# Side-chain swaps in a minibinder against a STAS domain-containing protein

A lone phenylalanine supplies the only aromatic ring at this site on a STAS domain-containing protein from Bacillaceae. It sits in a loop, near a second loop that carries a proline and acidic side chains. The binder is a helical protein of 82 residues. Every structure and binding outcome here comes from computer modelling, not measurement.

Target: MGKLYDITLQDEKDTVYVKVSGFIKEEDAKVYLSEFQTMVNTINPSSYKLIVDAREQEPVEKKVMGDIIAVLNLYLRAKFKKLVIVNPNSEILKKQVENCVKEVNFKGTFVGSLEEAYNL

Starting binder: NNEEEEEAKKVMEEVIRRYRSERARKGLDDEEAKDFLKDLFAGYDVEEFKEIREVGQEIFGEDAKEFDKIFDEVLKDLKKNQ

The two are predicted to dock like this:
């Protein structure tokens, strides 16, 4: 079983790169929120682009939707220089994220490829 | 329109794939199947679900027919919650 998420600080690119893969459960989301906040506390986020690569993420259960909202709010509150999401391949997850984006009034940029994300 | 129809097709294709994968891996009784599909469609409104269902029946025929009774229950649940 592969890792569900990975947070990588790419100092040479002024980028925090997050890859989310597979089926995220409620307990995974809570651990992720803590780990992401810990990483953010070690840097000045306004100097970094955040790329969240959701291409391999699977749809979540209904009870996890609140945690997605919390994650999107955390991304927004951190005040990164740029906030970029690479669209899920899953159409169902894409719909779930769109609904959460509307509820949060999320202002991140959504792109279709990792190459696009790095070029912003 | 064609873009909405294509999106509906992709959603139904994903539903068929995921449902069959879950059944093959661990089996689902009727109640578990309903819950699984209700979760997948929780983010859709009634009209979006009807479109996906209609496109799925048109394009996937026999593969979509196995969902008819379960989708009746999903639709009922969506109407109750909308």
């Amino acid at each position: 079983m592969g890792k569900l998420y990975d947070i990588t600080l790419q100092d040479e690119k002024d980028t925090v790169y997050v890859k989310v893969s597979g089926f995220i459960k409620e307990e995974d989301a809570k651990v992720y929120l803590s780990e992401f906040q810990t990483m953010v506390n070690t840097i000045n986020p306004s100097s970094y682009k955040l790329i969240v690569d959701a291409r391999e993420q699977e749809p979540v259960e209904k009870k996890v939707m609140g945690d997605i909202i919390a994650v999107l709010n955390l991304y927004l509150r951190a005040k990164f220089k740029k906030l970029v999401i690479v669209n899920p391949n899953s159409e169902i997850l894409k719909k779930q994220v769109e609904n959460c984006v509307k509820e949060v009034n999320f202002k991140g940029t959504f792109v279709g490829s990792l190459e696009e994300a790095y070029n912003l | 329109n064609n873009e909405e129809e294509e999106e509906a097709k992709k959603v139904m294709e994903e539903v068929i794939r995921r449902y069959r994968s879950e059944r093959a891996r661990k089996g689902l009784d009727d109640e578990e199947a309903k819950d699984f599909l209700k979760d997948l469609f929780a983010g859709y409104d009634v009209e979006e679900f009807k479109e996906i269902r209609e496109v799925g029946q048109e394009i996937f025929g026999e593969d979509a027919k196995e969902f008819d009774k379960i989708f009746d229950e999903v639709l009922k649940d969506l109407k109750k919650n909308q």

Each design is made from, and compared with, the baseline, meaning the best design so far. All swaps are in the binder.

## p.Glu14Asp + p.Glu48Ala

Glu14, in helix 1, lies against the target's Ser90 and Ile92, near the like-charged Glu58. It hydrogen bonds to Ser90 and the backbone of Glu91 and Ile92. Glu48, in helix 3, forms a salt bridge with the target's Lys95.

The design is predicted to bind much more weakly, and it has no reliable pose. Aspartate may fall short of its partners and alanine cannot form a salt bridge, but the effects are not separable.

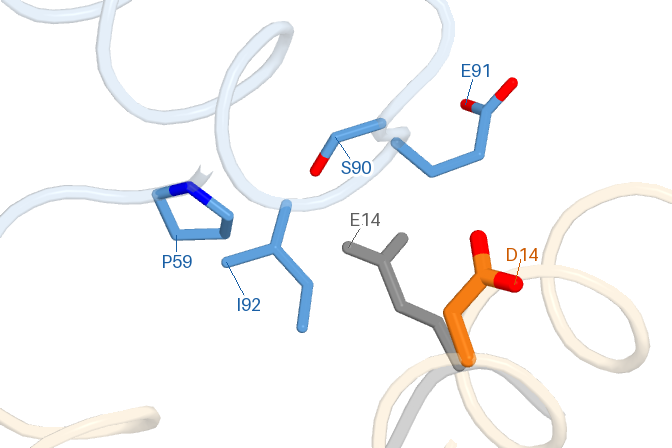
p.Glu14Asp overlaid on the baseline pose near Ser90, Glu91 and Ile92, with the old side chain gray, the new one orange and target residues blue. Each close-up shows one of several predicted models, with close polar atoms joined by dashes; the description keeps to bonds found in a majority of the models.

## p.Glu14Met

Methionine alone replaces Glu14, the hydrogen-bonding partner of the target's Ser90 to Ile92 stretch.

Much weaker binding is predicted, with no dependable placement. That stretch begins a helix, where exposed backbone NH groups suit a carboxylate. Methionine has the reach but probably cannot replace those bonds.

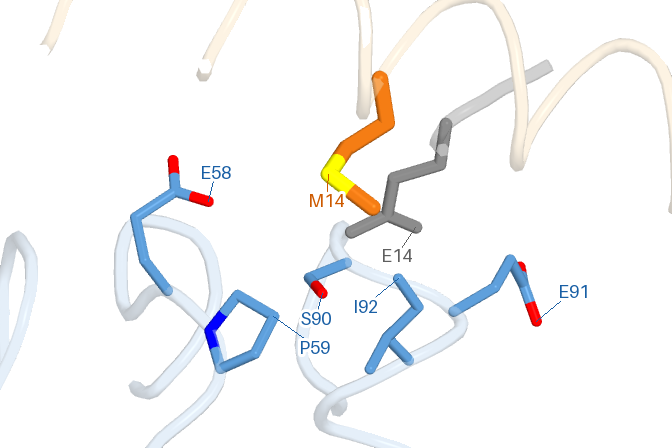
p.Glu14Met beside the target's Glu58, Ser90, Glu91 and Ile92.

## p.Glu48Met

This swap removes the charge that pairs Glu48 with the target's Lys95.

The variant is predicted to bind more weakly, and its pose is uncertain. Losing the salt bridge is the likely cost.

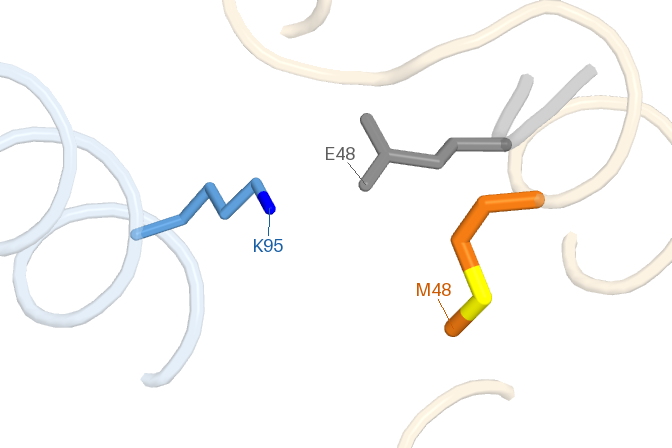
p.Glu48Met and the target's Lys95.

## p.Arg18Tyr

Arg18, in helix 1, forms a salt bridge with the target's Glu58 and rests on Pro59.

With tyrosine, the design is predicted to bind more tightly and becomes the baseline. Tyr18 packs against Phe23, Pro59 and Ile92 and hydrogen bonds to Glu58, while the binder's Asp39 gains a hydrogen bond to the Lys62 backbone. Covering this nonpolar patch with a ring appears to outweigh the salt bridge.

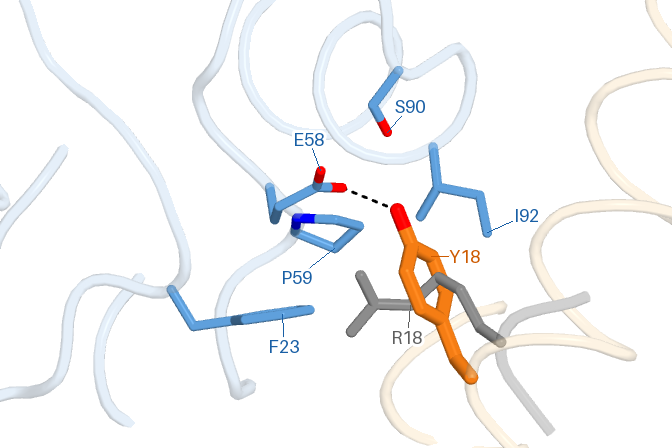
p.Arg18Tyr among the target's Phe23, Glu58, Pro59 and Ile92.

## p.Asp39Asn

Asp39, in helix 2, touches the target's Lys62 and hydrogen bonds to its backbone.

The amide version is predicted to bind more weakly. Asn39 loses Lys62 and lies against Glu61 instead. A carboxylate is probably the better partner for the lysine's backbone, even with acidic Glu61 nearby.

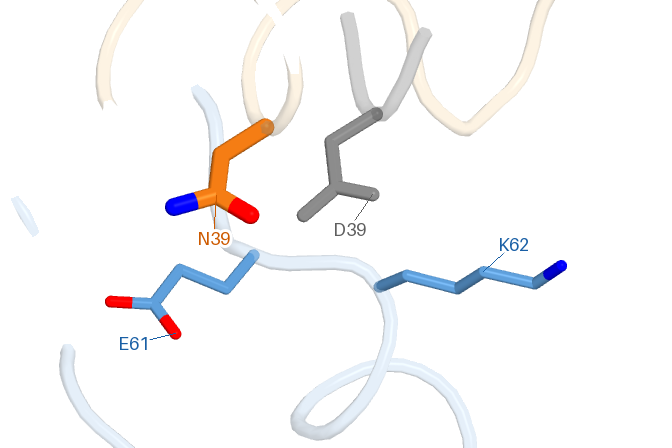
p.Asp39Asn with the target's Glu61 and Lys62.

## p.Glu14Tyr

Tyrosine replaces Glu14, which packs along and hydrogen bonds to the target's Ser90, Glu91 and Ile92.

Predicted binding is much weaker, and no convincing pose emerges. A bulky ring with one hydroxyl is unlikely to reproduce the carboxylate's bonds.

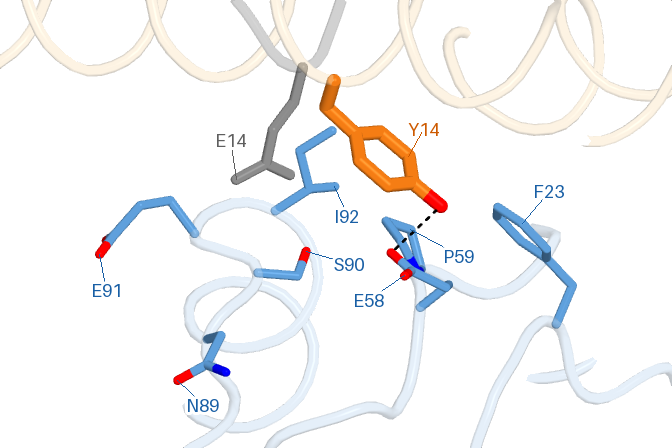
p.Glu14Tyr near the target's Phe23, Ser90, Glu91 and Ile92.

## p.Tyr44Glu

Tyr44, in the loop between helices 2 and 3, lies against the target's Lys95.

The design is predicted to bind much more weakly and cannot be placed with confidence. Glutamate could in principle pair with lysine, but that apparently does not replace what tyrosine provides.

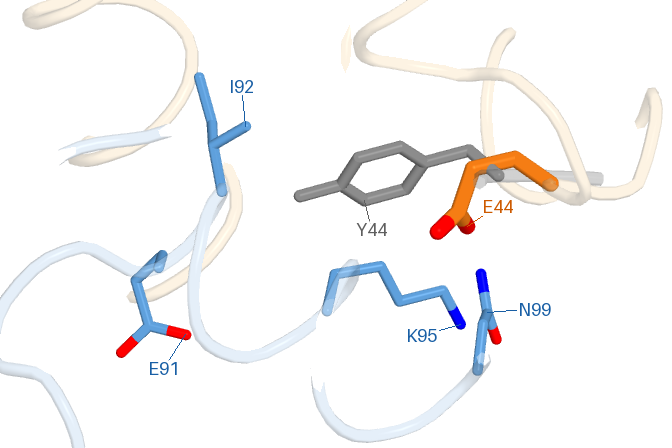
p.Tyr44Glu overlaid on the baseline pose near the target's Ile92 and Lys95.

## p.Val11Tyr

Val11, in helix 1, makes a nonpolar contact with the target's Ile92.

Tyrosine here is predicted to bind much more weakly, leaving the pose unresolved. The ring may be too large for the space valine fills.

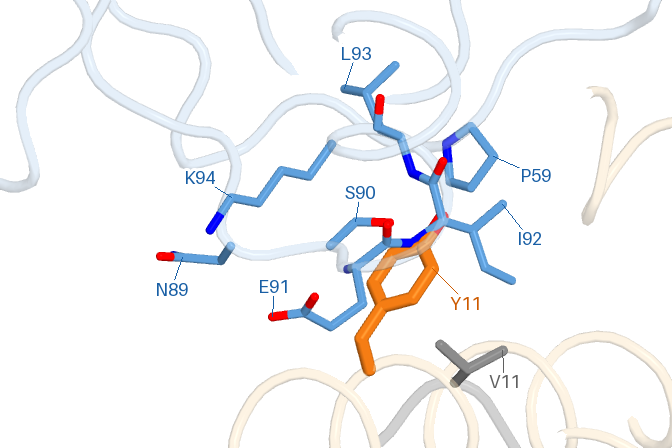
p.Val11Tyr overlaid on the baseline pose beside the target's Ser90, Glu91 and Ile92.

## p.Glu14Arg + p.Asp39Asn

Both acids hydrogen bond to target backbone, Glu14 at Glu91 and Ile92, and Asp39 at Lys62.

Together the swaps are predicted to bind much more weakly, with no trustworthy pose. Asn39 is already unfavorable alone, and arginine, a hydrogen-bond donor, probably adds a mismatch with the backbone NH groups.

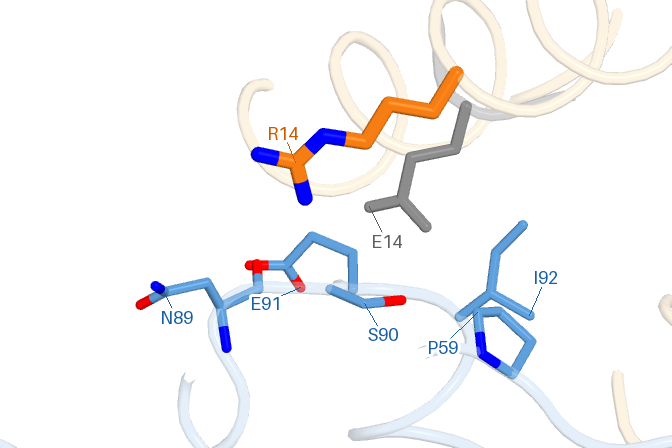
p.Glu14Arg overlaid on the baseline pose near the target's Ser90, Glu91 and Ile92.

## p.Glu48Lys

This swap reverses the charge of Glu48, the salt-bridge partner of the target's Lys95.

The model predicts weaker binding. Lys48 finds no lasting contact with the target. As with methionine, the missing ion pair is the simplest explanation.

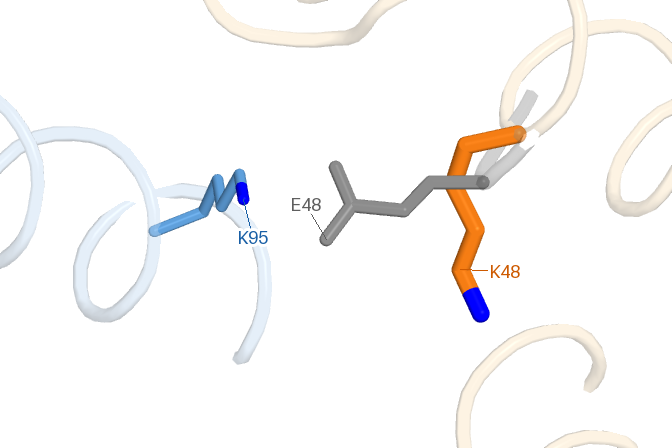
p.Glu48Lys and the target's Lys95.

## p.Glu14Ala + p.Tyr18Phe

Glu14 bonds to the target's Ser90 to Ile92 stretch. Tyr18 covers Phe23, Pro59 and Ile92 and hydrogen bonds to Glu58.

This pair is predicted to bind much more weakly and yields no reliable complex. Losing Glu14 could be enough to explain that, so phenylalanine at 18 cannot be judged separately.

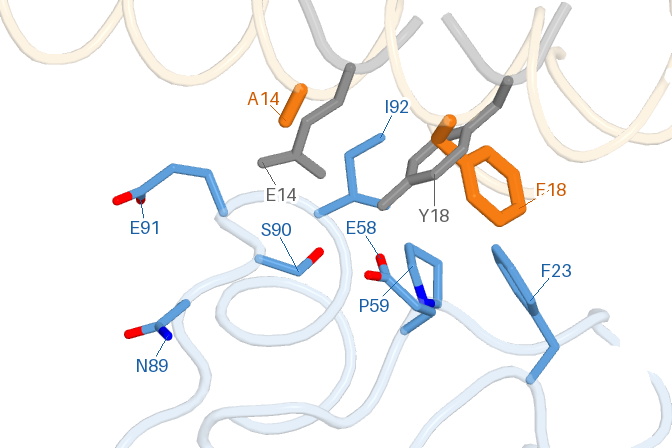
p.Glu14Ala + p.Tyr18Phe near the target's Phe23, Glu58, Ser90 and Ile92.

## p.Glu14Met + p.Glu48Gln

Neutral side chains replace Glu14, which bonds at the target's Ser90 to Ile92, and Glu48, which pairs with Lys95.

The design is predicted to bind more weakly. It adopts a different pose, with Met14 against Phe23 and Pro59 and Gln48 making no consistent contact. The new nonpolar packing seems not to repay the lost polar bonds.

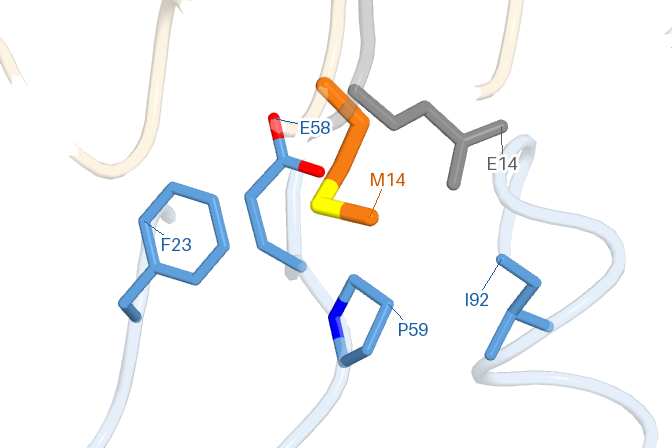
p.Glu14Met near the target's Phe23 and Pro59, with the baseline binder overlaid on the new pose.

## p.Glu14Asn + p.Gly43Ala

Glu14 hydrogen bonds along the target's Ser90 to Ile92. Gly43, in the loop after helix 2, bonds through its backbone to the target's Asn99.

The prediction is much weaker binding, without a credible pose. Asparagine is shorter than glutamate and uncharged, which may suffice as a cause. Alanine's share is unknown.

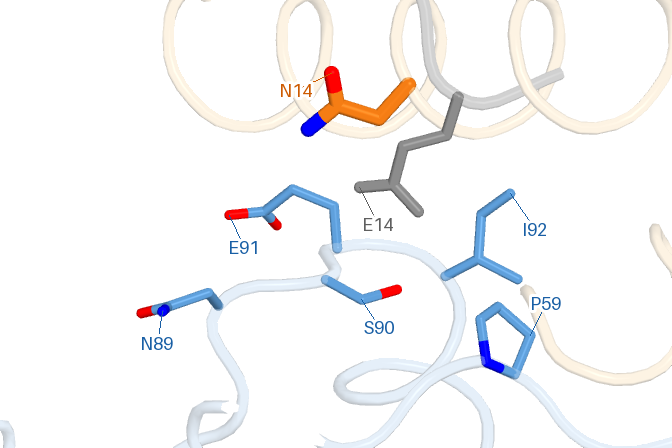
p.Glu14Asn overlaid on the baseline pose beside the target's Ser90, Glu91 and Ile92.

## p.Gly43Ser

Serine adds a small polar side chain to Gly43, whose backbone bonds to the target's Asn99.

The design is predicted to bind more tightly and is carried forward. Ser43 keeps that bond, adds a side-chain hydrogen bond to Asn99 and touches Lys95, while the binder's Asp39 now also contacts Glu61. The hydroxyl seems to use a partner that glycine leaves partly unsatisfied.

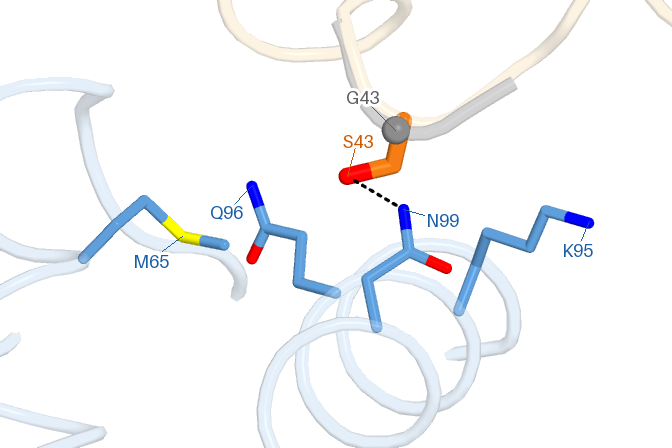
p.Gly43Ser with the target's Lys95, Gln96 and Asn99.

## p.Glu14Tyr + p.Tyr18Trp

In this baseline, Glu14 hydrogen bonds to the target's Ser90 and the Glu91 backbone, and Tyr18 rests on Phe23.

The variant is predicted to bind much more weakly, with no settled pose. Tyr14 alone does similar damage in an earlier baseline, so little can be inferred about tryptophan.

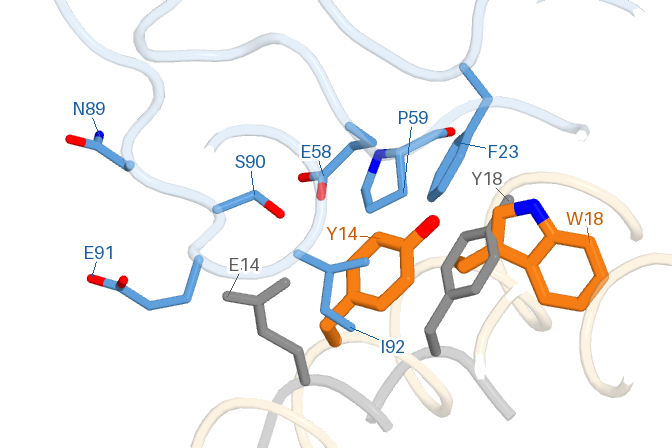
p.Glu14Tyr + p.Tyr18Trp near the target's Phe23, Pro59, Ser90 and Ile92.

## p.Leu40Met

Leu40, in helix 2, packs against the target's Pro59 and Ile92.

Methionine is predicted to bind more tightly, giving a new baseline. Met40 touches the same residues, and the binder's Phe36 gains contacts with Phe23 and Val60, although Glu14 moves close to Glu58. The flexible, unbranched chain may let helix 2 settle more snugly.

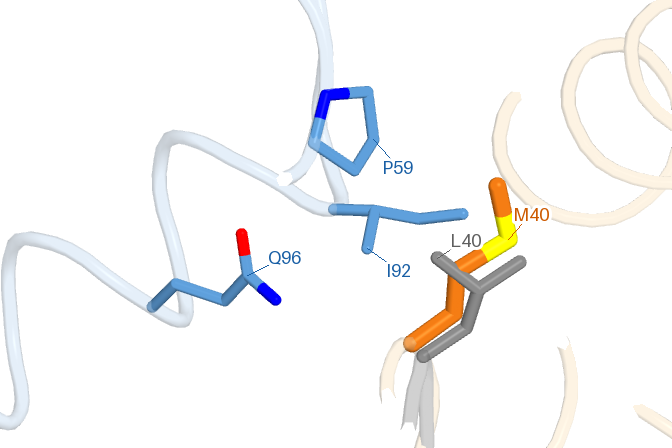
p.Leu40Met beside the target's Pro59, Ile92 and Gln96.

## p.Tyr44Phe

This swap removes only the hydroxyl from Tyr44, which lies on the target's Lys95.

The design is predicted to bind much more weakly. Phe44 still touches Lys95, but the binder's Phe36 loses Phe23 and Val60. Tyr18 gains contact with the target's Glu58, and the binder's Lys26 pairs with Glu61. The hydroxyl may help position the binder, though the local contacts do not explain so large a loss.

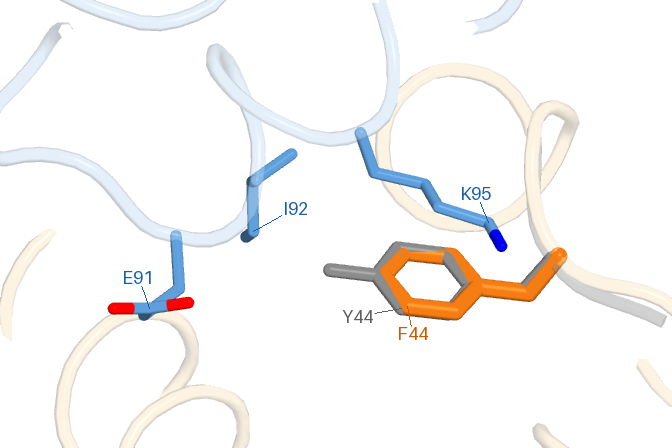
p.Tyr44Phe near the target's Glu91, Ile92 and Lys95.

## p.Glu7Leu + p.Glu22Val

Both positions are in helix 1. Glu7 sits near the target's like-charged Glu91, and Glu22 touches Phe23.

The pair is predicted to bind more tightly and enters the baseline. Leu7 packs against Glu91, Val22 has no persistent target contact, and the binder's Asp39 no longer has a close like-charge encounter with Glu61. Reduced repulsion is a plausible reason, but neither swap can be credited alone.

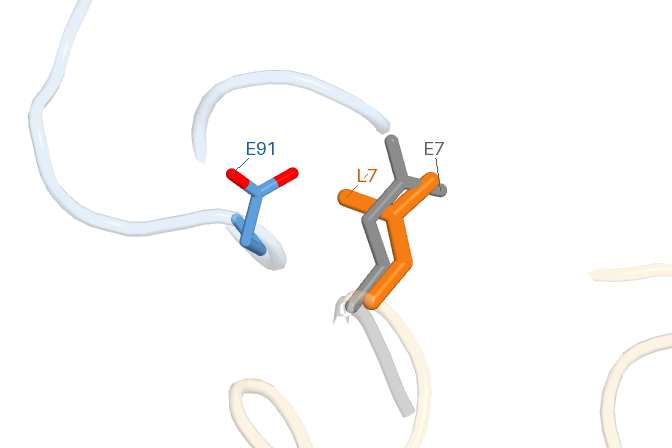
p.Glu7Leu and the target's Glu91.

## p.Met40Gln

Glutamine puts a polar side chain of similar length in place of Met40, which packs on the target's Pro59 and Ile92.

Binding is predicted to be much weaker. Gln40 keeps Ile92 but loses Pro59. The binder's Tyr18 picks up Glu58 and Pro59, and its Arg25 pairs with Glu58. These gains apparently cannot offset placing an amide on a nonpolar patch.

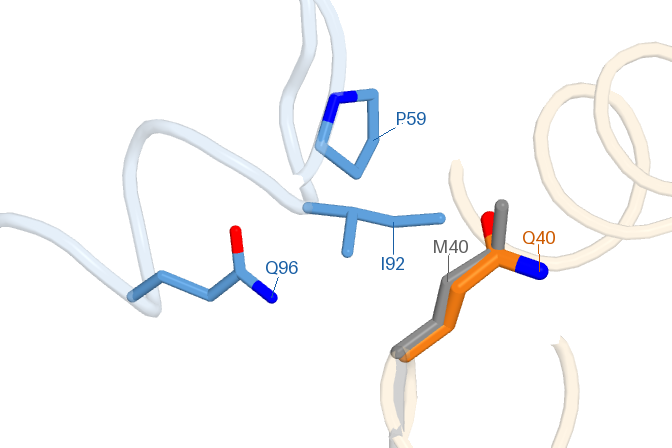
p.Met40Gln beside the target's Pro59, Ile92 and Gln96.

## The resulting binder

The best design carries p.Glu7Leu + p.Arg18Tyr + p.Glu22Val + p.Leu40Met + p.Gly43Ser. It is predicted to bind much more tightly than the starting binder, with a confidently modelled interface.

Final binder: NNEEEELAKKVMEEVIRYYRSVRARKGLDDEEAKDFLKDMFASYDVEEFKEIREVGQEIFGEDAKEFDKIFDEVLKDLKKNQ

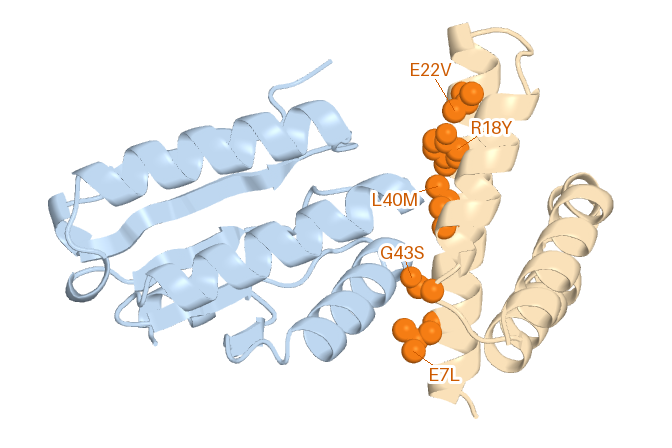
The final complex, with the target pale blue, the binder pale orange and side chains that differ from the start as orange spheres.

## What this target wants

The predictions favor nonpolar cover for the target's Phe23, Pro59 and Ile92. The binder supplies it with a compact valine at 11, tyrosine at 18, phenylalanine at 36 and methionine at 40.

Around that patch, they favor specific polar partners: Glu14 for Ser90 and the start of the adjoining helix, Asp39 for the Lys62 backbone, Ser43 for Asn99, and Glu48 for Lys95. Tyrosine at 44 also meets Lys95 and is preferred over both phenylalanine and glutamate. Leucine at 7, facing Glu91, and valine at 22 are supported only as a pair.

Above all, the models argue against replacing Glu14, since every design lacking it is predicted to bind more weakly, despite its closeness to Glu58. They also disfavor a bulky ring at 11, a polar amide at 40 and loss of the acid at 39 or 48.